The target is a phage tail assembly protein from Chitinibacteraceae, possibly a single domain of it.

Target sequence: MNQDIQFPLVVTLSKPLRFGEEDITELRLREPCAGDFRVLANPQAVLASSLDLAAELAGLPSSVLDRLNTDDTEAVVRAVNPFLFWFR

Starting antibody Fv, numbered sequentially along its heavy (H:) and light (L:) chains: VH: QVQLVQSGAEVKKPGASVKVSCKASGYTIKNLNLNWVRQATGQGLEWMGGMMPKYGLIGYAQKFQGRVTMTTNTAISTAYMELSSLRSEDTAVYYCVRLEYIQLGNGLDPRSGPWGQGTLVTVSS VL: QSVLTQPPSASGTPGQRVTISCSGSSSNIGLFSVSWYQQLPGTAPKLLIYSDNKRPSGVPDRFSGSKSGTSASLAIGGLQSEDEADYYCAAESLSSENGYVFGGGTRLTVL

In silico complex, binder last:
Amino acid sequence: MNQDIQFPLVVTLSKPLRFGEEDITELRLREPCAGDFRVLANPQAVLASSLDLAAELAGLPSSVLDRLNTDDTEAVVRAVNPFLFWFR
Amino acid sequence: QVQLVQSGAEVKKPGASVKVSCKASGYTIKNLNLNWVRQATGQGLEWMGGMMPKYGLIGYAQKFQGRVTMTTNTAISTAYMELSSLRSEDTAVYYCVRLEYIQLGNGLDPRSGPWGQGTLVTVSS
Amino acid sequence: QSVLTQPPSASGTPGQRVTISCSGSSSNIGLFSVSWYQQLPGTAPKLLIYSDNKRPSGVPDRFSGSKSGTSASLAIGGLQSEDEADYYCAAESLSSENGYVFGGGTRLTVL
């Protein structure tokens, strides 16, 4: 059962994030385009690069994702890691 | 279903280069996440690098950075791995392998397969 | 000097249950799913387990995988002579050196 990756990739958060007056309960990650990879400036900071890419794909400021708990951070990293392949 | 067929065995001298091909059938190479893994005789598996051609992404293991180049020719559904400045330690079987991503819960998990049949590269003086 | 650590050998007798350990770190097994491969002499590796504990079609249910923290285990129940092979664990990694890492391999002997 081989399927293309279905976008948006939805990461359900265990702990909602506050953004403005709203609580965000999931991140919806759109399919990357070439421009999205410009956020990946430092290959030695792979975790930070994962969060920066996820923020770009979700249409959120990266500062919002700085507040993810450990479990949700790991879920986000798992969702975007295939697109960070070439920074290694 | 995808099948990966690799080029034949090669014998090279130290300092030369080798370019191993991997032809995909049953699917377009642009949509395949292809990786290269090598295995020296009597030794373990070693990841060399891989690519996601759909997104123009290529990554190399640090050990091979500067000596390895991975490319594709989409028109003939073929991927290539070229390793330069060969040493006797590069004697190994070289495999191409598909690394498919499966969405499970909140993440993307790799599932490998198929593997190419392997290409023996022997580096001797 | 494999990134994931496996015992170099294991053994059992037919009908026994054997486990093979795989030890990693928070940047690989602790974060990403584990795969296991079987390699018979002279052949390409064959996937036995993906996503920690899932079997591809055609792999018998006597092969099972598990993961706890930064370690994983492959269990082979009802050991058979054809299970004599090399076994490798693998995972994705956040390491700047490698995106995908293997264990050093375990040679299983059926006595």

All structures and effects on binding described here are computed, not measured.

## Mutant 1

This mutant has aspartate in place of H:Asn35, which has no stable target contact, and leucine in place of L:Phe32, which rests on the target's Val77, Arg78 and Asn81 (target residues take no prefix). The predicted effect is neutral, and the starting design remains the parent sequence. The aspartate grazes Trp86, while the smaller leucine gives up Val77. A new salt bridge from L:Asp52 to Arg78 may offset the lost backbone hydrogen bond from L:Leu31.

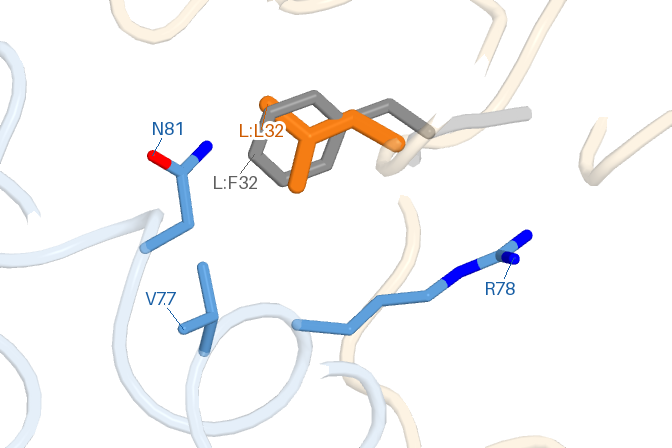
Leucine (orange) in place of L:Phe32 (gray), with target Val77, Arg78 and Asn81 (blue). These views use one predicted model apiece and draw its polar contacts as dashes; the description keeps to bonds found in a majority of the models.

## Mutant 2

Leucine in place of L:Phe32 returns, now with valine in place of H:Asn106, which touches Val11 and Ala75 and hydrogen-bonds to the Thr12 backbone. The pair is computed to be unfavorable. The antibody shifts, valine finds no lasting partner, and H:Leu108 leaves Leu9 and Pro82. Since the leucine was tolerated before, the likelier cause is valine, whose side chain cannot form hydrogen bonds.

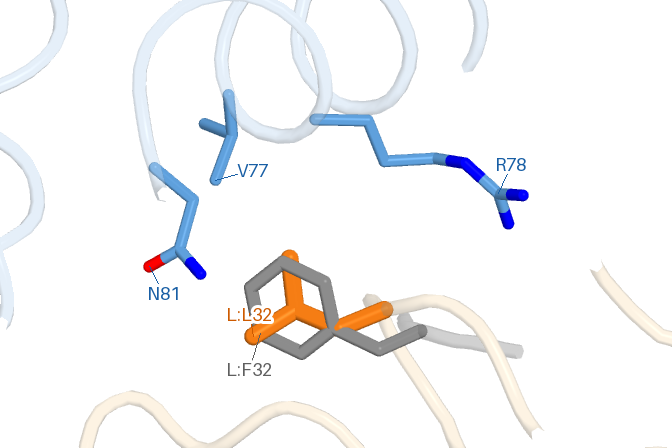
Leucine in place of L:Phe32, beside target Val77, Arg78 and Asn81.

## Mutant 3

Alanine goes in place of H:Gly59, which skims Phe85 and Trp86, and glutamate in place of L:Leu94, which lies against Val77. This mutant is expected to be a weaker binder. Alanine packs against both rings, but glutamate only brushes Val46 and Arg88, and H:Met52 loses Phe83. The nonpolar packing lost may outweigh that gained.

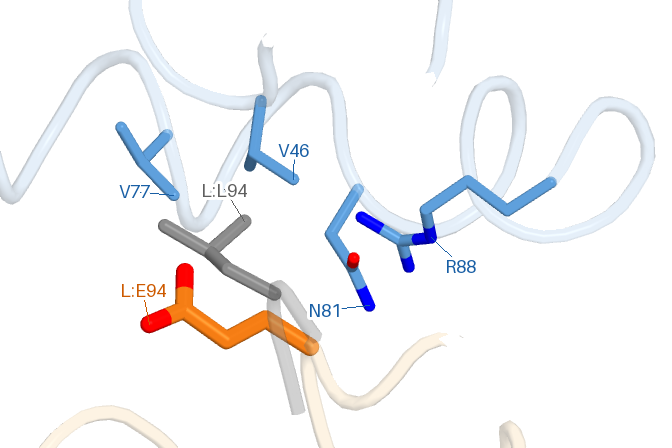
Glutamate in place of L:Leu94, with target Val46, Val77, Asn81 and Arg88.

## Mutant 4

Here aspartate stands in place of H:Leu108, which contacts Ile5, Leu9 and Pro82. Proline stands in place of L:Leu31, which touches Glu74 and Val77 and hydrogen-bonds to Arg78 through its backbone. The predicted effect is negative. In a shifted pose, aspartate holds nothing, proline keeps only Glu74, and H:Asn106 disengages. A charge probably suits the nonpolar patch poorly, though proline may contribute.

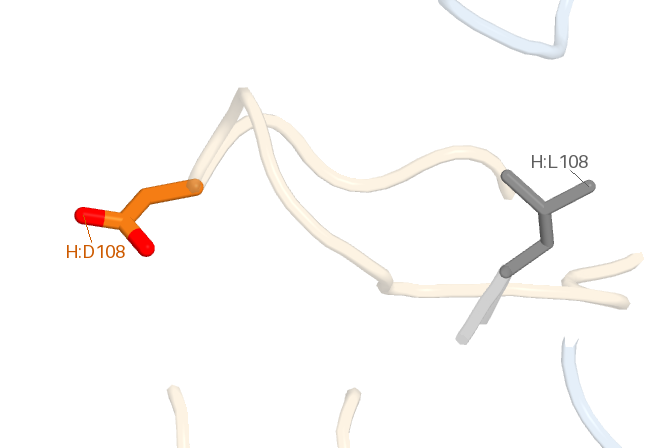
Aspartate in place of H:Leu108, with the parent overlaid on the new pose and no target residue near enough to draw.

## Mutant 5

The swaps are aspartate in place of H:Tyr55, which hydrogen-bonds to Glu31 and packs against it and Phe83, and phenylalanine in place of H:Glu100, which touches Asn2. They are predicted to be very harmful. No reliable complex emerges, so new contacts cannot be assigned. Aspartate plausibly repels Glu31 while forfeiting the ring's packing, but neither swap is tested alone.

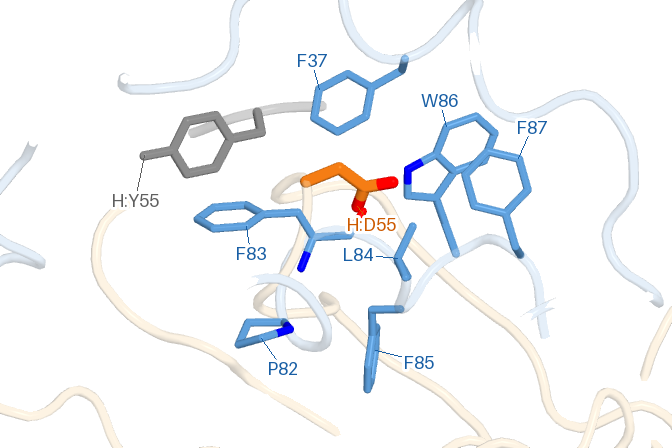
Aspartate in place of H:Tyr55, overlaid on the parent's pose, with target residues including Phe37, Phe83 and Trp86.

## Mutant 6

Serine in place of H:Gly50, which grazes Phe85, accompanies asparagine in place of H:Leu108, the partner of Ile5, Leu9 and Pro82. The mutant is predicted to bind more weakly. Serine reaches Phe85 and Trp86, but the antibody moves, and both the new asparagine and H:Asn106 detach. Even an uncharged polar group seems a poor substitute for this leucine.

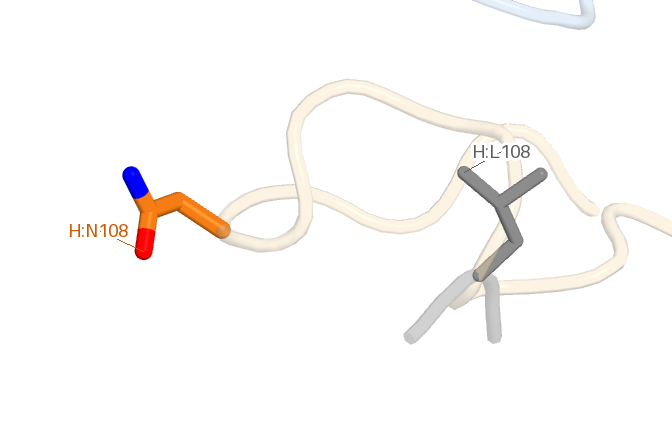
Asparagine in place of H:Leu108, with the parent overlaid on the new pose and no target residue within drawing range.

## Mutant 7

This mutant carries glycine in place of H:Tyr101 and arginine in place of H:Leu108; both old residues touch Ile5 and Pro82. The predicted effect is strongly negative. Neither newcomer holds the target, and the pose changes, releasing H:Asn106 as H:Arg111 meets Asn2 and Gln3. Stripping both side chains from the same nonpolar patch probably unseats the CDR-H3 loop.

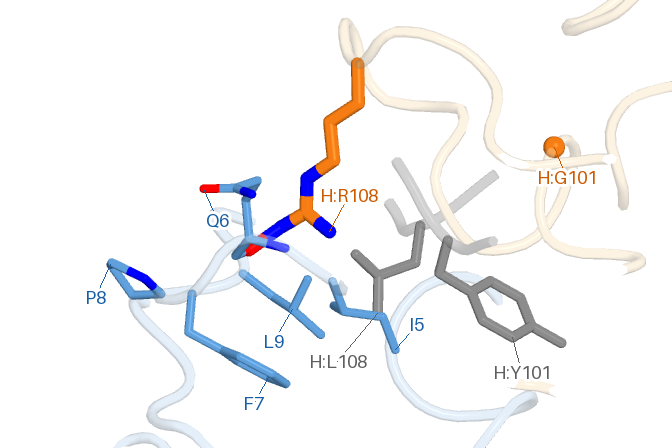
Glycine in place of H:Tyr101 and arginine in place of H:Leu108, with the parent overlaid on the new pose near target Ile5 through Leu9.

## Mutant 8

Next come isoleucine in place of H:Tyr55, the partner of Glu31 and Phe83, and tryptophan in place of H:Gly107, which skims Arg78 and Ala79. A much weaker binder is expected, and its placement is uncertain. Isoleucine cannot supply tyrosine's hydrogen bond, and tryptophan may be too bulky beside the target helix.

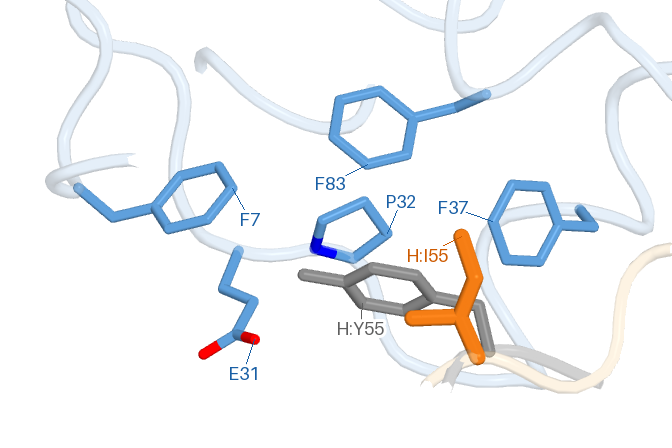
Isoleucine in place of H:Tyr55, overlaid on the parent's pose near target Glu31, Phe37 and Phe83.

## Mutant 9

Leucine goes in place of H:Ile58, which grazes Trp86, and phenylalanine in place of L:Leu31, which meets Glu74, Val77 and, through its backbone, Arg78. This mutant is predicted to bind more tightly and becomes the parent sequence. Leucine still only grazes Trp86, whereas phenylalanine keeps the old contacts and adds packing against Arg78, suggesting that a broad ring covers this helix better. Elsewhere, H:Arg98 gains a salt bridge to Asp4, although H:Leu108 loses Ile5.

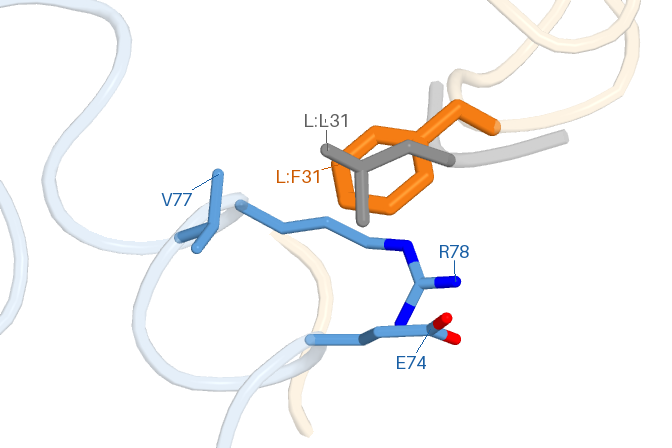
Phenylalanine in place of L:Leu31, with target Glu74, Val77 and Arg78.

## Mutant 10

Serine appears in place of H:Tyr55, which now contacts Glu31, Pro32 and Phe83, and phenylalanine in place of L:Leu94, which lightly touches Val46, Val77, Asn81 and Arg88. The combination is computed to be highly unfavorable and yields no dependable pose. Serine has a hydroxyl but probably lacks the reach and surface of tyrosine; the phenylalanine's share is unknown.

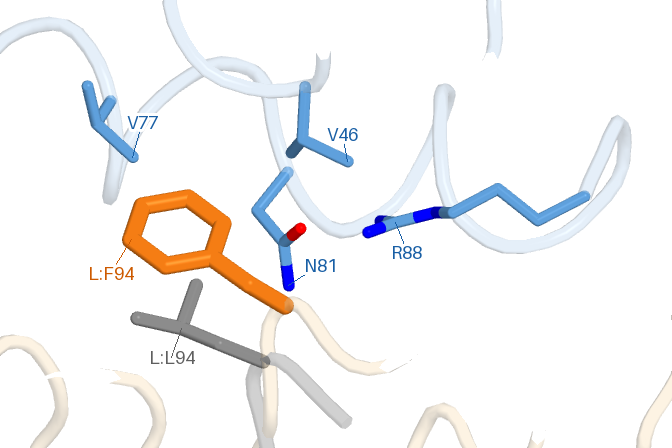
Phenylalanine in place of L:Leu94, with target Val46, Val77, Asn81 and Arg88.

## Mutant 11

This mutant puts aspartate in place of H:Asn31, which brushes Asn2, Gln3 and Asp4, and glutamine in place of L:Glu92, which hydrogen-bonds to Asn81. The swaps are predicted to be harmful. As the pose shifts, glutamine bonds to the Asn81 backbone and touches Phe85, aspartate sits free, and H:Arg98 loses its salt bridge. Extra negative charge near Asp4 may be responsible.

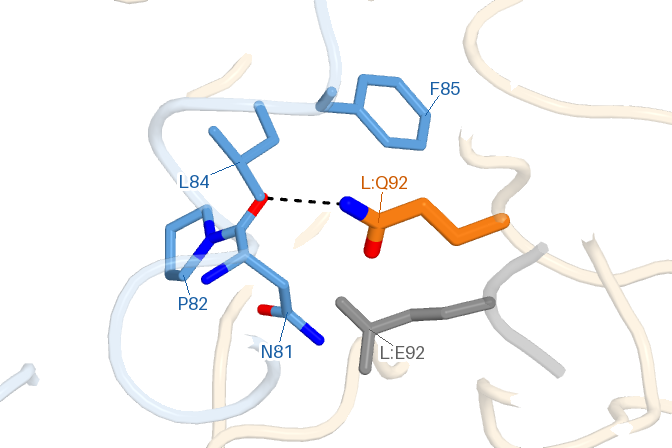
Glutamine in place of L:Glu92, with target Asn81, Pro82, Leu84 and Phe85.

## Mutant 12

Proline in place of H:Met52, which nestles against Pro82, Phe83 and Trp86, is paired with glycine in place of L:Ser96, which touches Arg88. The mutant is predicted to bind far more weakly, with no well-defined arrangement on the target. Proline may both remove methionine's flexible nonpolar reach and distort CDR-H2, though glycine could also matter.

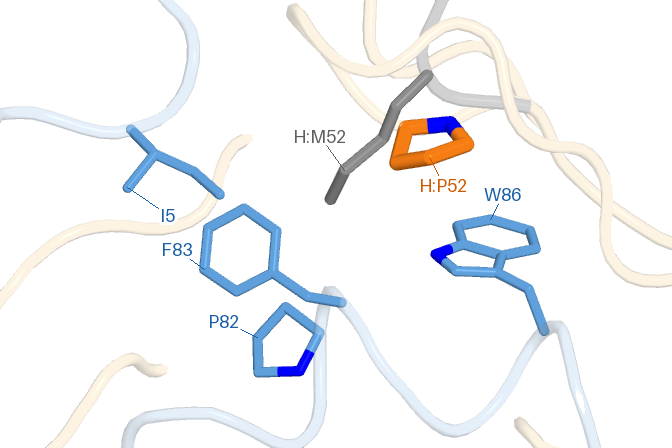
Proline in place of H:Met52, overlaid on the parent's pose near target Ile5, Pro82, Phe83 and Trp86.

## Mutant 13

The swaps are glutamine in place of H:Glu100, which now lies against Asp4, and alanine in place of H:Gly107, now without a stable contact. The predicted effect is positive, and both pass into the parent sequence. Glutamine stays against Asp4, probably with less charge repulsion. Alanine meets Arg78, while neighboring H:Leu108 regains Ile5 and forms a backbone-to-backbone hydrogen bond with Arg78. A methyl group may steady the loop without tryptophan's bulk, but either swap could explain the gain.

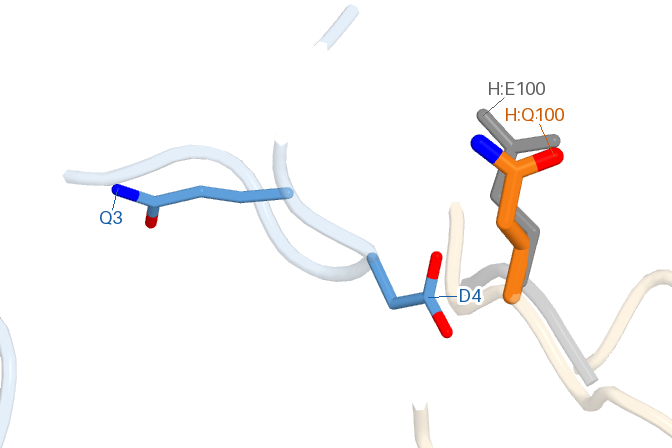
Glutamine in place of H:Glu100, with target Gln3 and Asp4.

## Mutant 14

Leucine goes in place of H:Asn33, which packs against Asp4 and hydrogen-bonds to it through the backbone, and proline in place of H:Gly50, which now skims Trp86. The result is computed to be strongly unfavorable. Leucine keeps only the backbone bond, and although proline reaches Phe85 and Trp86, the antibody shifts and H:Gln100 and H:Tyr101 lose contacts with Asp4. A looser hold on the target's N-terminus is a likely cause.

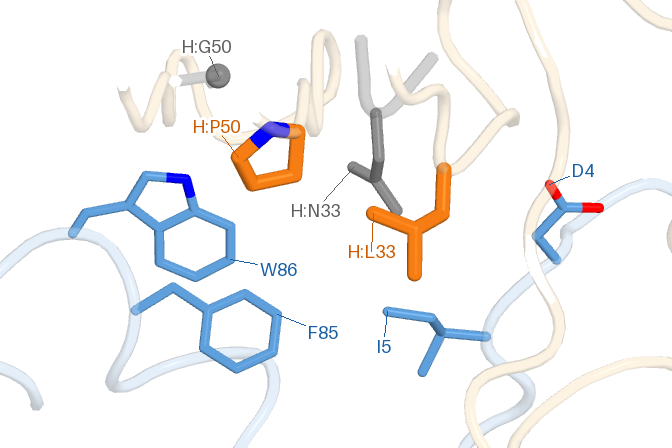
Leucine in place of H:Asn33 and proline in place of H:Gly50, with target Asp4, Ile5, Phe85 and Trp86.

## Mutant 15

Isoleucine returns in place of H:Leu58, which grazes Trp86, with proline in place of L:Gly99, which grazes Phe85. The pair is predicted to be harmless but brings no gain, so the parent sequence stands. Proline packs more fully against Phe85, and isoleucine remains peripheral. This suggests, without isolating it, that L:Phe31 drove the gain in mutant 9.

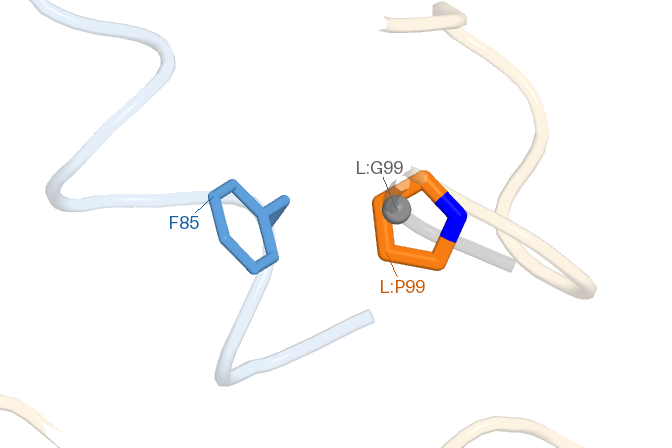
Proline in place of L:Gly99, beside target Phe85.

## Mutant 16

Here tryptophan stands in place of H:Met52, which contacts Ile5, Pro82, Phe83 and Trp86, and asparagine in place of H:Leu57, which sits among Phe37, Phe83, Trp86 and Phe87. This is expected to be a far weaker binder. Tryptophan loses Pro82, while asparagine trades packing against Phe37 and Phe83 for a bond to the Phe83 backbone. That bond probably cannot repay disturbed packing in such an aromatic site.

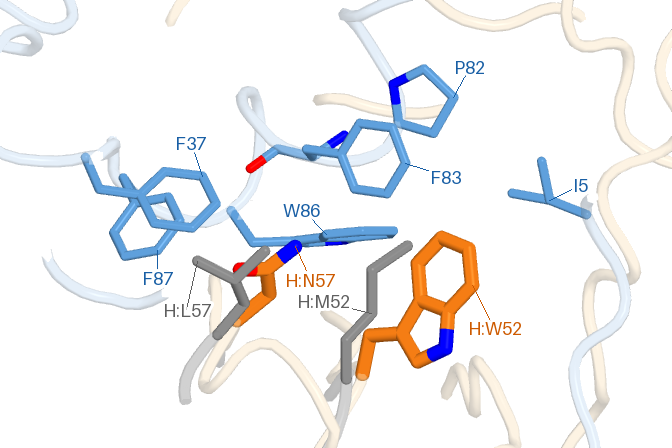
Tryptophan in place of H:Met52 and asparagine in place of H:Leu57, with target residues including Phe37, Phe83, Trp86 and Phe87.

## Mutant 17

Leucine in place of H:Tyr55, which contacts Glu31, Pro32, Phe37 and Phe83, joins valine in place of H:Leu108, which meets Ile5, Leu9, Arg78, Ala79 and Pro82. The predicted effect is sharply negative, and no trustworthy pose results. Nonpolar character alone appears insufficient: leucine lacks tyrosine's ring and hydroxyl, and valine is shorter than the leucine it replaces.

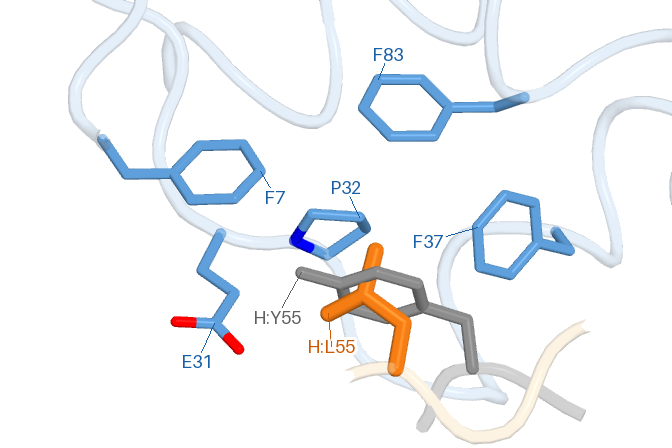
Leucine in place of H:Tyr55, overlaid on the parent's pose near target Glu31, Pro32, Phe37 and Phe83.

## Mutant 18

Asparagine goes in place of H:Tyr27, which lies against Met1 and Asn2 and hydrogen-bonds to the backbone from Met1 to Gln3. Tyrosine goes in place of L:Phe31, which covers Glu74, Val77 and Arg78. Together they are predicted to be very harmful. Asparagine loses hold of the target, while the new tyrosine keeps the old contacts except the packing against Arg78. The lost N-terminal grip seems the larger cost.

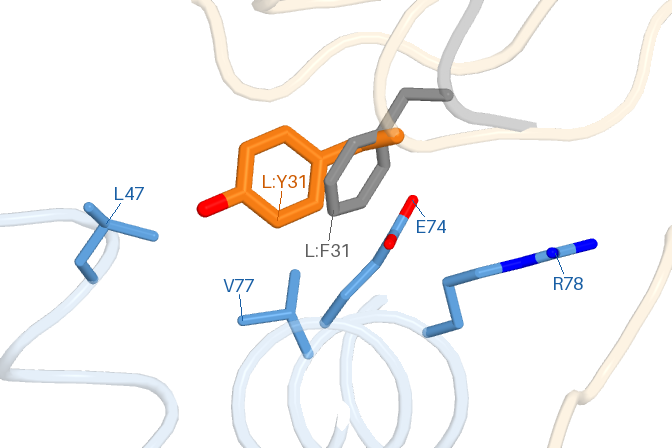
Tyrosine in place of L:Phe31, with target Leu47, Glu74, Val77 and Arg78.

## The resulting design

The best design is mutant 13, which carries H:Leu58, H:Gln100, H:Ala107 and L:Phe31. It is predicted to bind more tightly than the start, and its interface is modelled with moderate confidence.

Final sequence: VH: QVQLVQSGAEVKKPGASVKVSCKASGYTIKNLNLNWVRQATGQGLEWMGGMMPKYGLLGYAQKFQGRVTMTTNTAISTAYMELSSLRSEDTAVYYCVRLQYIQLGNALDPRSGPWGQGTLVTVSS VL: QSVLTQPPSASGTPGQRVTISCSGSSSNIGFFSVSWYQQLPGTAPKLLIYSDNKRPSGVPDRFSGSKSGTSASLAIGGLQSEDEADYYCAAESLSSENGYVFGGGTRLTVL

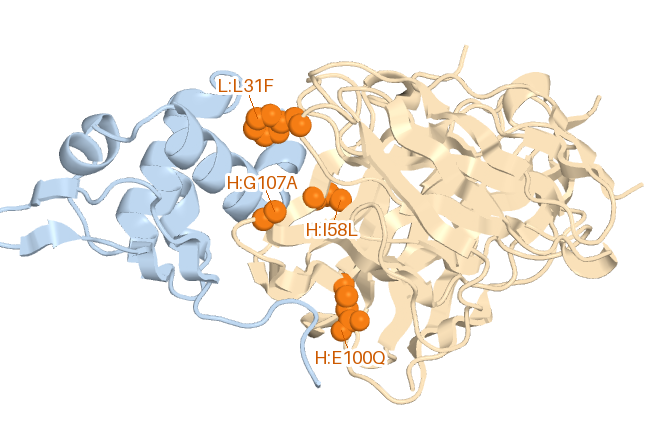
The final complex, with the target pale blue, the antibody pale orange and side chains that differ from the start as orange spheres.

Although paired swaps leave individual roles uncertain, the predictions favor well-fitted nonpolar side chains at the core: H:Met52 and H:Leu57 against the aromatic cluster around Phe83 and Trp86, and H:Tyr101 and H:Leu108 against Ile5 and Pro82. Around these, they favor residues that both pack and hydrogen-bond: H:Tyr55 at Glu31, H:Asn106 at Val11 and Thr12, and H:Tyr27 at the N-terminus. They also favor phenylalanine at L:31 and a small alanine at H:107 beside Arg78, with neutral H:Gln100 and positive H:Arg98 facing Asp4.

The predictions argue against adding acidic groups near Asp4 or Glu31, replacing H:Tyr55, putting polar residues at H:57 or H:108, shortening H:Leu108, and placing proline at H:50 or H:52 or tryptophan at H:52 or H:107.